The target is the antitoxin HicB from Cytophagales.

Target sequence: MQQATYRVLLRREPEGLYTAMVPSIPGCVTWGETIEEAIAMAREAAEGCLEVYAEKGISIMDDSETFEYSIYLPSTHLTNQAA

Starting antibody Fv, with residues numbered sequentially along each chain: VH: DVQLQESGPSLVKPSQTLSLTCSVTGDSVTSTRWSWIRKFPGNRLEYMGFVKHDGNPYYNPSLKSRISITRDTSKNQYYLDLNSVTTEDTATYYCANRTLDYWGQGTLVTVSA VL: DIVLTQSPATLSVTPGNSVSLSCRASQSVGFNLHWYQQKSHESPRLLIKYVATRVSGIPSRFSGSGSGTDFTLSINSVETEDFGMYFCQQSLTPLYTFGGGTKLEIK

Co-folded model of the target and the binder:
């Protein structure tokens, strides 16, 4: 049986909390105080979001064909960094 | 099932500290974060803050100078202290779990001379 | 702070009829919007989480919809036990905020 897969991106916040987002589900953002909780909250949020999109007839693609790459940018648009 | 119960005085004089206890059963105060919320006359709800599973707090910025949220793991309780109260702090105070799906019964605290 | 504005403030309805309650956020909260019921002298009761997911034990006549900034709680065929206050709440940030509430009362 095939299951849909969704990436969860986590960001550690200054308060010591974690923001979680599900990039392939628009607007699916939540948070938790641990990585494990943030993932659990993202699962709950994703289930709710997908139910709403399905009711609206909006198709959401999962991450089975998603590729991830990080790019490096110069610091000219951020705070100055030592050379 | 998680159950929460608020306790403390129902009357506090202005300039004093309002101190409340939440007793938790069916779960540990160290397993997750635990919240304080209050409801003013006129039905306005205000989230006051929480104590994290590690004992560190998060406070509503509007209250940060006056509020303390702490816990006692041996008693499975957590606490609200609100300093320098005024009549504007009269409200029903609730404790609740992390997702606000379990609430205590609430306790009315009146601030009056 | 994310401000949640609920309308109407009071909604009078005859049992058996259907109603819709509105919650509008001052900025997008995505799907981090939840609905509570509070009857007199009771604690708030969570009805719907993440816009549309009914909590276990909540009757199917309650449903939620919306996203971003505009959200609706619908009650199909209101029953007498449904009268009371309804609040929306956002959880996008650790500083949770609540709407001002809608009072559902008998017409």
């Amino acid at each position: 049986m095939q299951q849909a897969t969704y990436r969860v991106l986590l960001r550690r916040e200054p308060e010591g909390l974690y923001t979680a987002m599900v990039p392939s589900i628009p607007g699916c953002v939540t948070w938790g105080e641990t990585i494990e909780e943030a993932i659990a909250m993202a699962r709950e949020a994703a289930e709710g979001c997908l139910e709403v999109y399905a009711e609206k007839g909006i198709s959401i693609m999962d991450d089975s064909e998603t590729f991830e790459y990080s790019i490096y940018l110069p610091s000219t648009h951020l705070t100055n960094q030592a050379a | 099932d998680v159950q929460l119960q608020e306790s403390g005085p129902s009357l506090v004089k202005p300039s004093q500290t309002l101190s409340l206890t939440c007793s938790v059963t069916g779960d540990s105060v160290t397993s997750t974060r635990w919240s304080w919320i209050r409801k003013f006359p006129g039905n306005r709800l205000e989230y006051m803050g929480f104590v994290k599973h590690d004992g560190n707090p998060y406070y509503n910025p509007s209250l940060k100078s006056r509020i303390s949220i702490t816990r006692d793991t041996s008693k499975n309780q957590y606490y609200l202290d609100l300093n320098s109260v005024t009549t504007e702090d009269t409200a029903t105070y609730y404790c609740a779990n992390r997702t606000l799906d379990y609430w205590g019964q609430g306790t009315l605290v009146t601030v009056s001379a | 702070d994310i401000v949640l504005t609920q309308s109407p403030a009071t909604l009078s309805v005859t049992p058996g009829n259907s109603v819709s309650l509105s919650c509008r956020a001052s900025q997008s909260v995505g799907f981090n919007l939840h609905w509570y019921q509070q009857k007199s002298h009771e604690s708030p009761r969570l009805l719907i989480k993440y816009v549309a997911t009914r909590v276990s034990g909540i009757p199917s006549r309650f449903s939620g919809s919306g996203s971003g900034t505009d959200f609706t709680l619908s009650i199909n065929s209101v029953e007498t036990e449904d009268f009371g206050m309804y609040f929306c709440q956002q959880s996008l940030t650790p500083l949770y905020t609540f709407g001002g509430g809608t009072k559902l009362e008998i017409k």

Every structure here, and every verdict on binding, was computed from models rather than measured, so each effect should be read as a prediction.

## Trial 1: VL G30N/L92M

The first variant changed two VL residues in the starting design, Gly30 in CDR-L1 and Leu92 in CDR-L3. The modelled interface improved greatly, and this variant became the current lead.

Gly30 had only grazed the target's Gly27; Asn30 grazed both Gly27 and Val29. Leu92 had rested on Val29, whereas Met92 made just a light contact with Trp31. Nearby, VL Asn32 gained a hydrogen bond to the target's Thr30. A polar Asn plausibly suits this loop edge, but the two substitutions were never separated, so neither can claim the predicted gain.

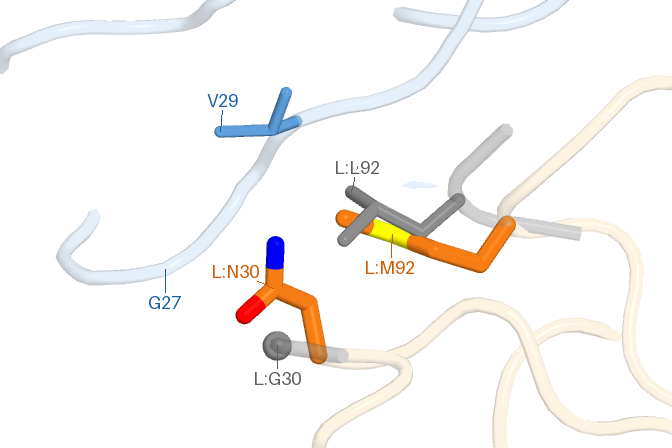
Close-up of VL G30N and L92M, with the old side chains in gray, the new ones in orange and the target's Gly27 and Val29 in blue. Only one of the repeated predictions is pictured each time, with dashes for its possible hydrogen bonds; a bond that most other predictions lack is treated as absent in the text.

## Trial 2: VL T93Y

Next came a substitution in CDR-L3, at Thr93. The modelled interface stayed about the same, and the current lead was kept.

Thr93 made only slight contact with the target's Trp31, and so did Tyr93, despite its much larger aromatic ring. VL Asn30 gained a hydrogen bond to the backbone of Gly27, with no visible benefit in the prediction. The extra size probably found little surface to cover.

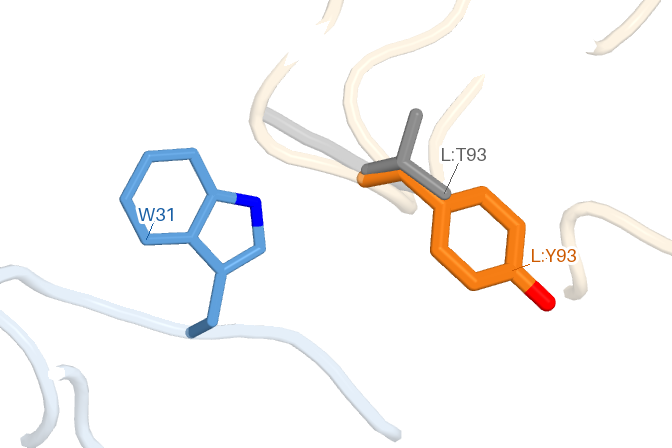
Close-up of VL T93Y with the target's Trp31.

## Trial 3: VL A52V

This variant enlarged Ala52 in CDR-L2. The modelled interface deteriorated, so the current lead stayed in place.

Ala52 lay against the target's Glu51. Val52 kept that contact and also reached the target's Gly48 and Val52. More contact would normally look favourable, so the contacts do not explain the predicted loss. Crowding from the bulkier side chain is one possibility, no more.

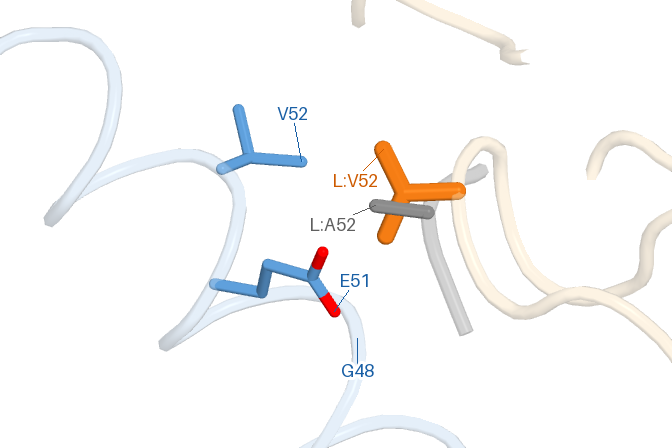
Close-up of VL A52V with the target's Gly48, Glu51 and Val52.

## Trial 4: VH H53V with VL F31M

Here one substitution fell in each chain: His53 in CDR-H2 and Phe31 in CDR-L1. The modelled interface deteriorated, and neither change was carried forward.

VH His53 had bonded to the target's Glu33 through both its backbone and its side chain, while touching Thr34. Val53 kept the backbone bond but lost the side-chain bond and the Thr34 contact. VL Phe31 had covered Gly27, Cys49, Val52 and Tyr53; Met31 covered only Cys49 and Val52. Either loss could have contributed, and the trial cannot divide the blame.

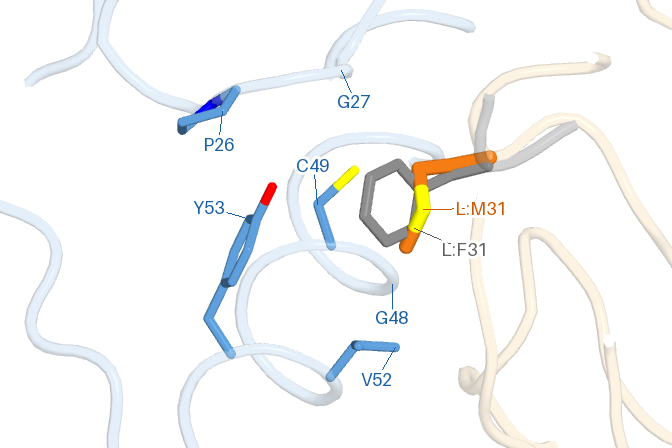
Close-up of VL F31M with the target's Pro26, Gly27, Gly48, Cys49, Val52 and Tyr53.

## Trial 5: VL T53D

The substitution at Thr53, in CDR-L2, introduced a negative charge. The modelled interface deteriorated greatly, and the current lead was unchanged.

Thr53 had skimmed the target's Glu44, Glu47, Gly48 and Glu51, a strongly acidic neighbourhood. Asp53 sat close to Glu47, which carries the same charge. Electrostatic repulsion is the likely reason for the predicted loss.

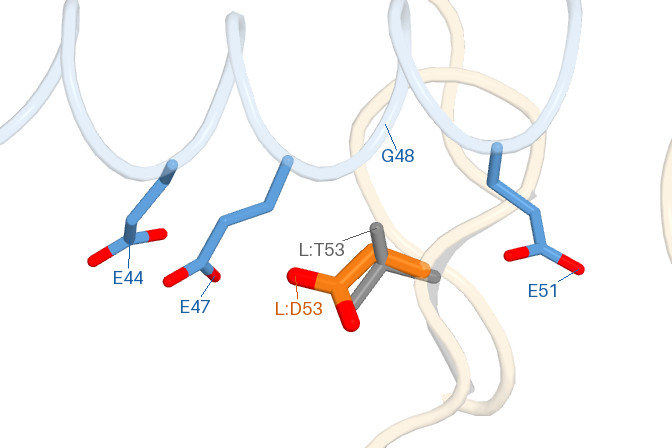
Close-up of VL T53D with the target's Glu44, Glu47, Gly48 and Glu51.

## Trial 6: VL F31N

Phe31 in CDR-L1 was substituted again, this time alone. The modelled interface deteriorated greatly, and Phe31 was retained in the current lead.

Phe31 lay across the target's Gly27, Cys49, Val52 and Tyr53. For Asn31, the model settled on no reliable placement. A small polar side chain probably cannot replace a large aromatic one on this mostly nonpolar surface.

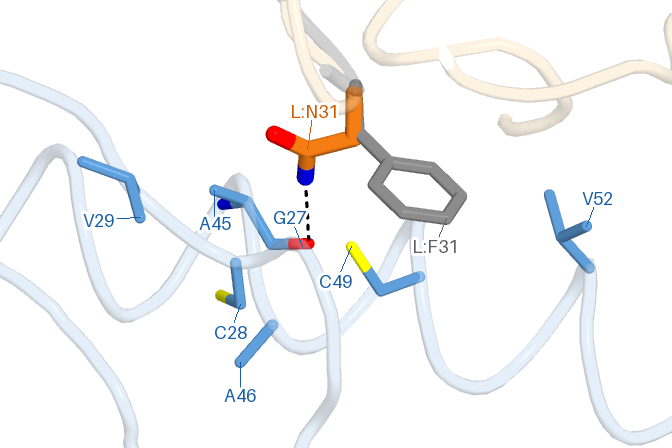
Close-up of VL F31N with the target's Gly27, Cys28, Val29, Ala45, Ala46, Cys49 and Val52.

## Trial 7: VL Y50F

This variant removed a single hydroxyl group, at Tyr50 in CDR-L2. The modelled interface improved, and Phe50 was carried forward in a new current lead.

Both side chains rested on the same target residues, Glu44 and Ala45. Tyr50 had shown no hydrogen bond to the target, so its hydroxyl may have been a polar group buried without a partner. Phe50 kept the aromatic contact without that cost.

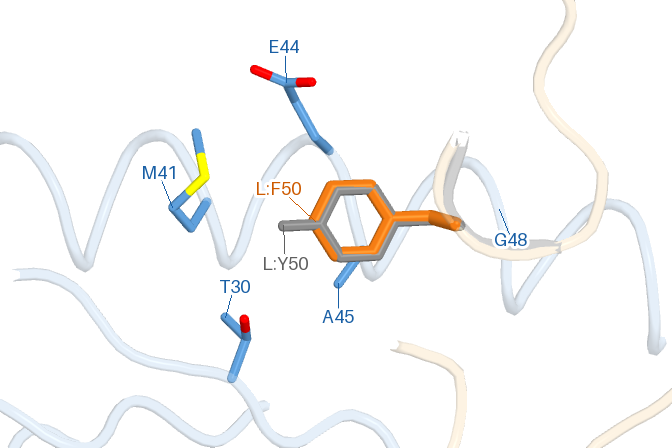
Close-up of VL Y50F with the target's Thr30, Met41, Glu44, Ala45 and Gly48.

## Trial 8: VL K49Y

Lys49 is a framework residue beside CDR-L2, and here it became Tyr. The modelled interface deteriorated, leaving the current lead as it was.

Lys49 had formed a salt bridge with the target's Glu44. Tyr49 still lay against Glu44, but with no positive charge to pair with it. Losing that charge pairing probably outweighed the contact an aromatic ring could offer.

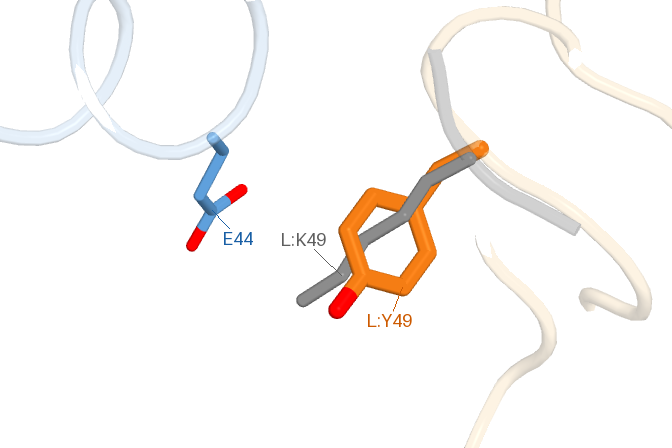
Close-up of VL K49Y with the target's Glu44.

## Trial 9: VL T53Q/S91H

Two VL positions changed together, Thr53 in CDR-L2 and Ser91 in CDR-L3. The modelled interface deteriorated, and both original residues stayed in the current lead.

In this lead, the side chain of Thr53 hydrogen-bonded to the backbone of the target's Gly48. Gln53 lost that bond and rested on Glu47 instead. At position 91, the binder's backbone bond to Trp31 survived the change to His. The visible loss is therefore at position 53, although His91 may also have contributed.

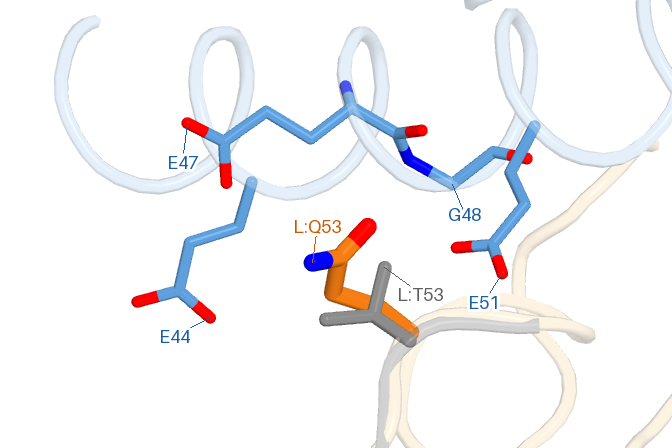
Close-up of VL T53Q with the target's Glu44, Glu47, Gly48 and Glu51.

## Trial 10: VL F50E

At position 50 in CDR-L2, Phe gave way to Glu. The modelled interface deteriorated greatly, and Phe50 remained in the current lead.

Phe50 had rested on the target's Glu44 and Ala45. The model could not place Glu50 with confidence. A negative charge next to Glu44 would be expected to be repelled, and the aromatic contact was gone as well.

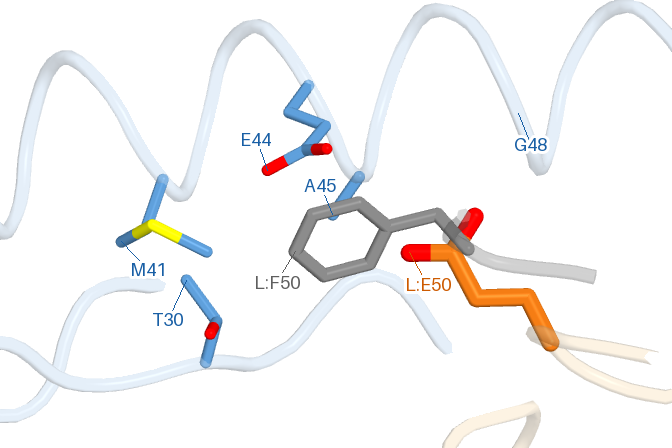
Close-up of VL F50E with the target's Thr30, Met41, Glu44, Ala45 and Gly48.

## Trial 11: VL T53D

The T53D substitution returned, now in the lead carrying Phe50. The modelled interface deteriorated again, though less severely than in the earlier background, and the current lead stood.

Thr53 gave up its side-chain hydrogen bond to the backbone of Gly48, and Asp53 again lay near the target's Glu47. Repulsion between like charges fits both tests of this substitution.

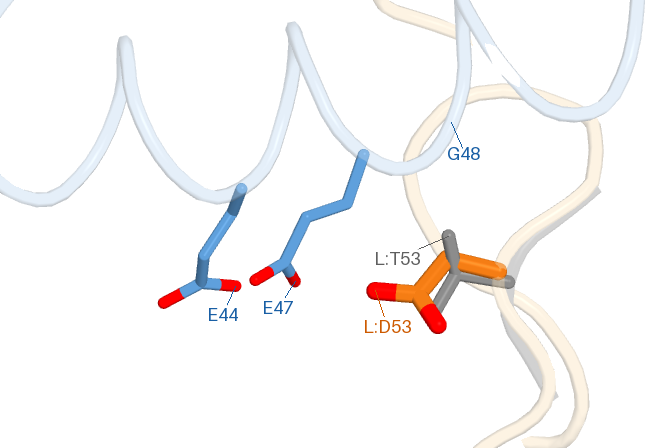
Close-up of VL T53D with the target's Glu44, Glu47 and Gly48.

## Trial 12: VL V51F

This variant placed an aromatic ring at position 51 in CDR-L2. The modelled interface deteriorated greatly, and Val51 was kept in the current lead.

Val51 had lain against the target's Val52; Phe51 touched both Cys49 and Val52. Its neighbours shifted, however. VL Phe31 lost Val52 and Tyr53 while gaining Cys28, and VL Ala52 lost Glu51. VH Arg33 gained a salt bridge with the target's Glu33, which did not rescue the prediction. The ring was probably too large for the space and displaced its neighbours.

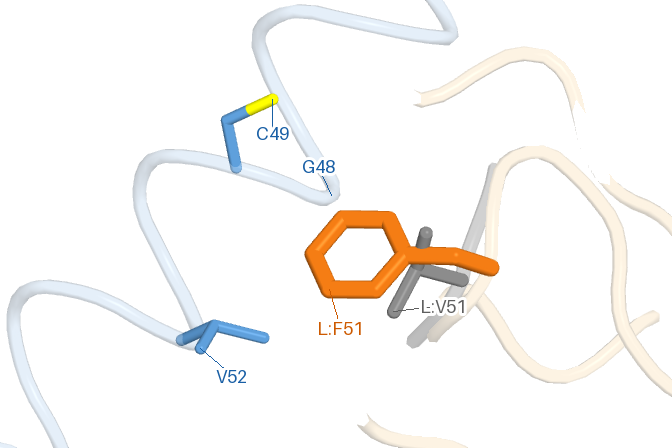
Close-up of VL V51F with the target's Gly48, Cys49 and Val52.

## Trial 13: VL T53S

Position 53 changed once more, from Thr to the slightly smaller Ser. The modelled interface was essentially unchanged, so the current lead kept Thr53.

Ser53 preserved the side-chain hydrogen bond to the backbone of the target's Gly48. The hydroxyl, which both residues share, therefore seems to matter more than the methyl group that Ser lacks.

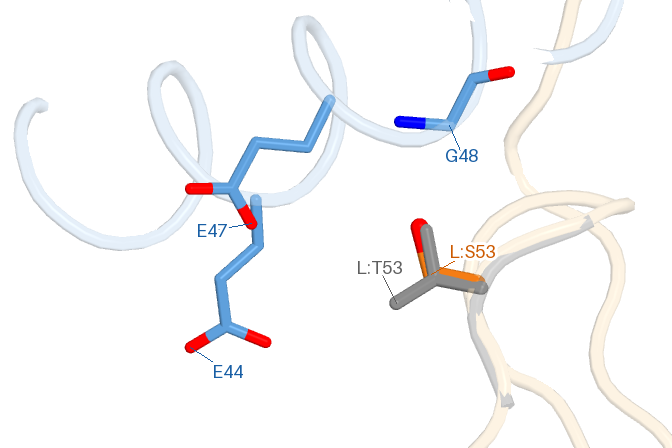
Close-up of VL T53S with the target's Glu44, Glu47 and Gly48.

## Trial 14: VH T99K

In CDR-H3, Thr99 was replaced by the longer, positively charged Lys. The modelled interface improved, and the variant became the current lead.

Thr99 had rested on the target's Met41. Lys99 kept that contact and added a salt bridge with Glu44, a likely source of the predicted gain. Other VH contacts also shifted: Thr32 bonded to Glu37, Arg33 exchanged its salt bridge with Glu37 for one with Glu33, and Arg98 bonded to the backbone of Trp31. His53 lost its backbone bond to Glu33.

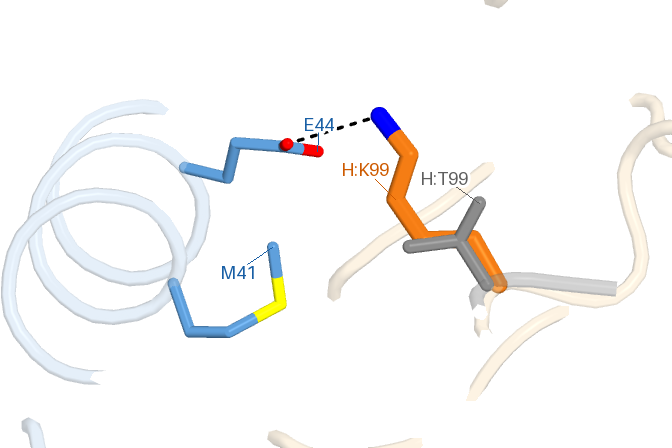
Close-up of VH T99K with the target's Met41 and Glu44.

## Trial 15: VL N30V/T53N

This variant paired a CDR-L1 substitution at Asn30 with a CDR-L2 substitution at Thr53. The modelled interface deteriorated, and neither was carried forward.

Val30 still rested on the target's Gly27, as Asn30 had. Asn53 traded the bond to the Gly48 backbone for hydrogen bonds to Glu47 and the backbone of Glu44. Farther away, VH Lys52 lost contact with Glu33 and VL Pro94 lost Leu17. Those losses may matter, but the trial does not show which substitution caused them.

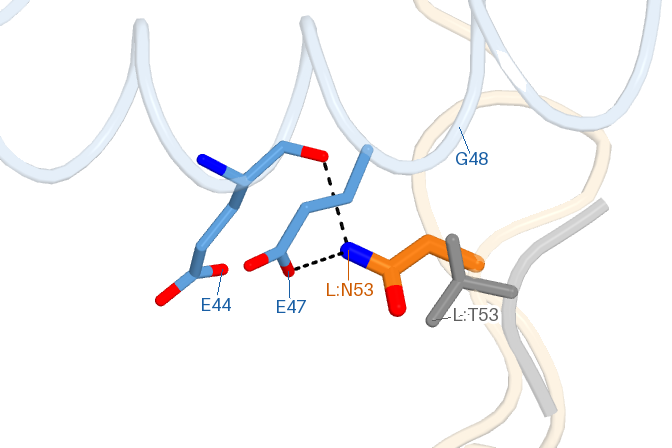
Close-up of VL T53N with the target's Glu44, Glu47 and Gly48.

## Trial 16: VL P94N

Pro94, in CDR-L3, was replaced by Asn. The modelled interface deteriorated, and Pro94 stayed in the current lead.

Pro94 had rested on the target's Leu17 and Trp31, both nonpolar. Asn94 only brushed them. A polar side chain is probably a poorer match for this surface, and an added contact between VL Lys49 and Glu44 did not make up for it in the prediction.

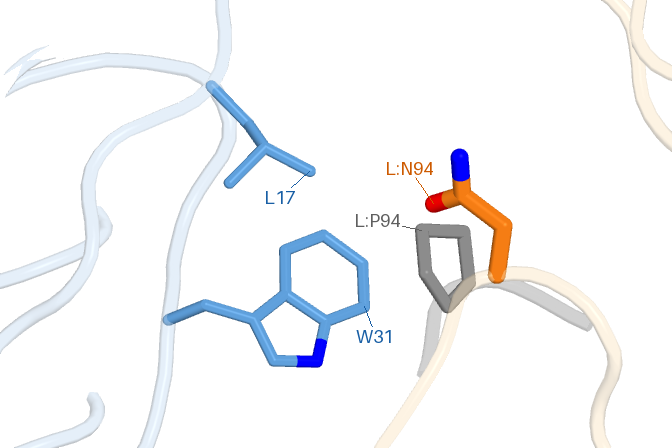
Close-up of VL P94N with the target's Leu17 and Trp31.

## Trial 17: VH R98N

This substitution replaced the charged Arg98 of CDR-H3 with the shorter, neutral Asn. The modelled interface stayed about the same, and the current lead was retained.

Arg98 had made a salt bridge with the target's Glu37, bonded to the backbone of Trp31, and touched Trp31, Glu37 and Met41. Asn98 kept only a hydrogen bond to Glu37. Meanwhile VH Arg33 moved its salt bridge from Glu33 to Glu37, and His53 regained its backbone bond to Glu33, while Thr32 lost its bond to Glu37. The shift by Arg33 may have offset the missing charge.

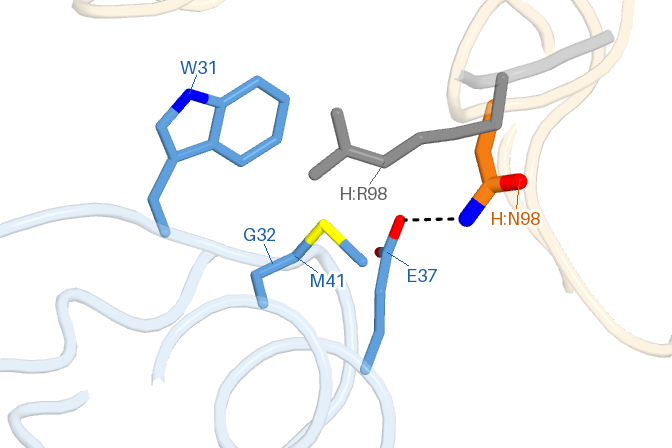
Close-up of VH R98N with the target's Trp31, Gly32, Glu37 and Met41.

## The overall best design

The overall best was the variant from Trial 14, which combines VL G30N, L92M and Y50F with VH T99K. Its modelled interface is greatly improved over the starting design.

Final sequence: VH: DVQLQESGPSLVKPSQTLSLTCSVTGDSVTSTRWSWIRKFPGNRLEYMGFVKHDGNPYYNPSLKSRISITRDTSKNQYYLDLNSVTTEDTATYYCANRKLDYWGQGTLVTVSA VL: DIVLTQSPATLSVTPGNSVSLSCRASQSVNFNLHWYQQKSHESPRLLIKFVATRVSGIPSRFSGSGSGTDFTLSINSVETEDFGMYFCQQSMTPLYTFGGGTKLEIK

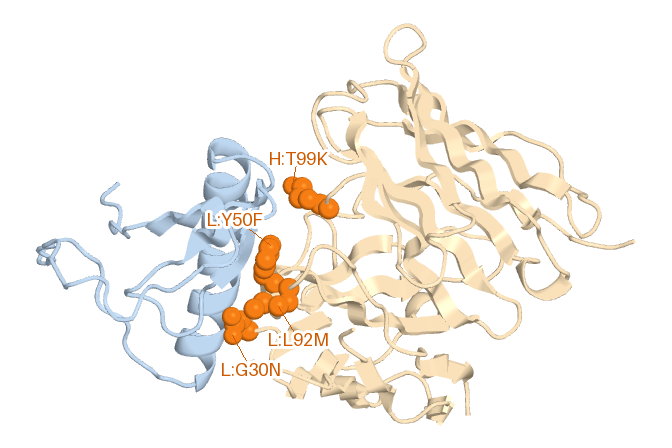
The whole final complex, with the target in pale blue, the binder in pale orange and the side chains that differ from the start as orange spheres.

## What this target wants from a binder

The predictions favor a binder that pairs positive charge with the target's acidic residues and sets nonpolar side chains on the surfaces between them. VL Lys49 and VH Lys99 both reach Glu44, and each outperformed the one neutral residue tried in its place. VH Arg33 can pair with Glu33 or Glu37. Arg98 also reaches Glu37, but Asn there was predicted to do about as well.

In VL, the predictions favor Phe at 31, over Gly27, Cys49, Val52 and Tyr53, and Phe at 50, against Glu44 and Ala45. They favor compact residues at 51 and 52, where Val and Ala outdid larger ones, and Pro at 94, against Leu17 and Trp31. Position 53 calls for a small hydroxyl side chain that can bond to the Gly48 backbone; Thr and Ser were predicted to be equivalent. Gln and Asn fared worse there, but only alongside other substitutions.

Some preferences remain uncertain. Asn30 and Met92 helped as a pair, and the case for VH His53 rests on a variant that also altered VL Phe31.

The clearest thing to avoid is negative charge near Glu44 and Glu47, as with Asp at VL 53 or Glu at VL 50. The predictions also disfavor small polar replacements at VL 31 and 94, and added bulk at VL 51 and 52. Extra contact alone was not a reliable guide: some substitutions that touched more of the target were still predicted to be worse.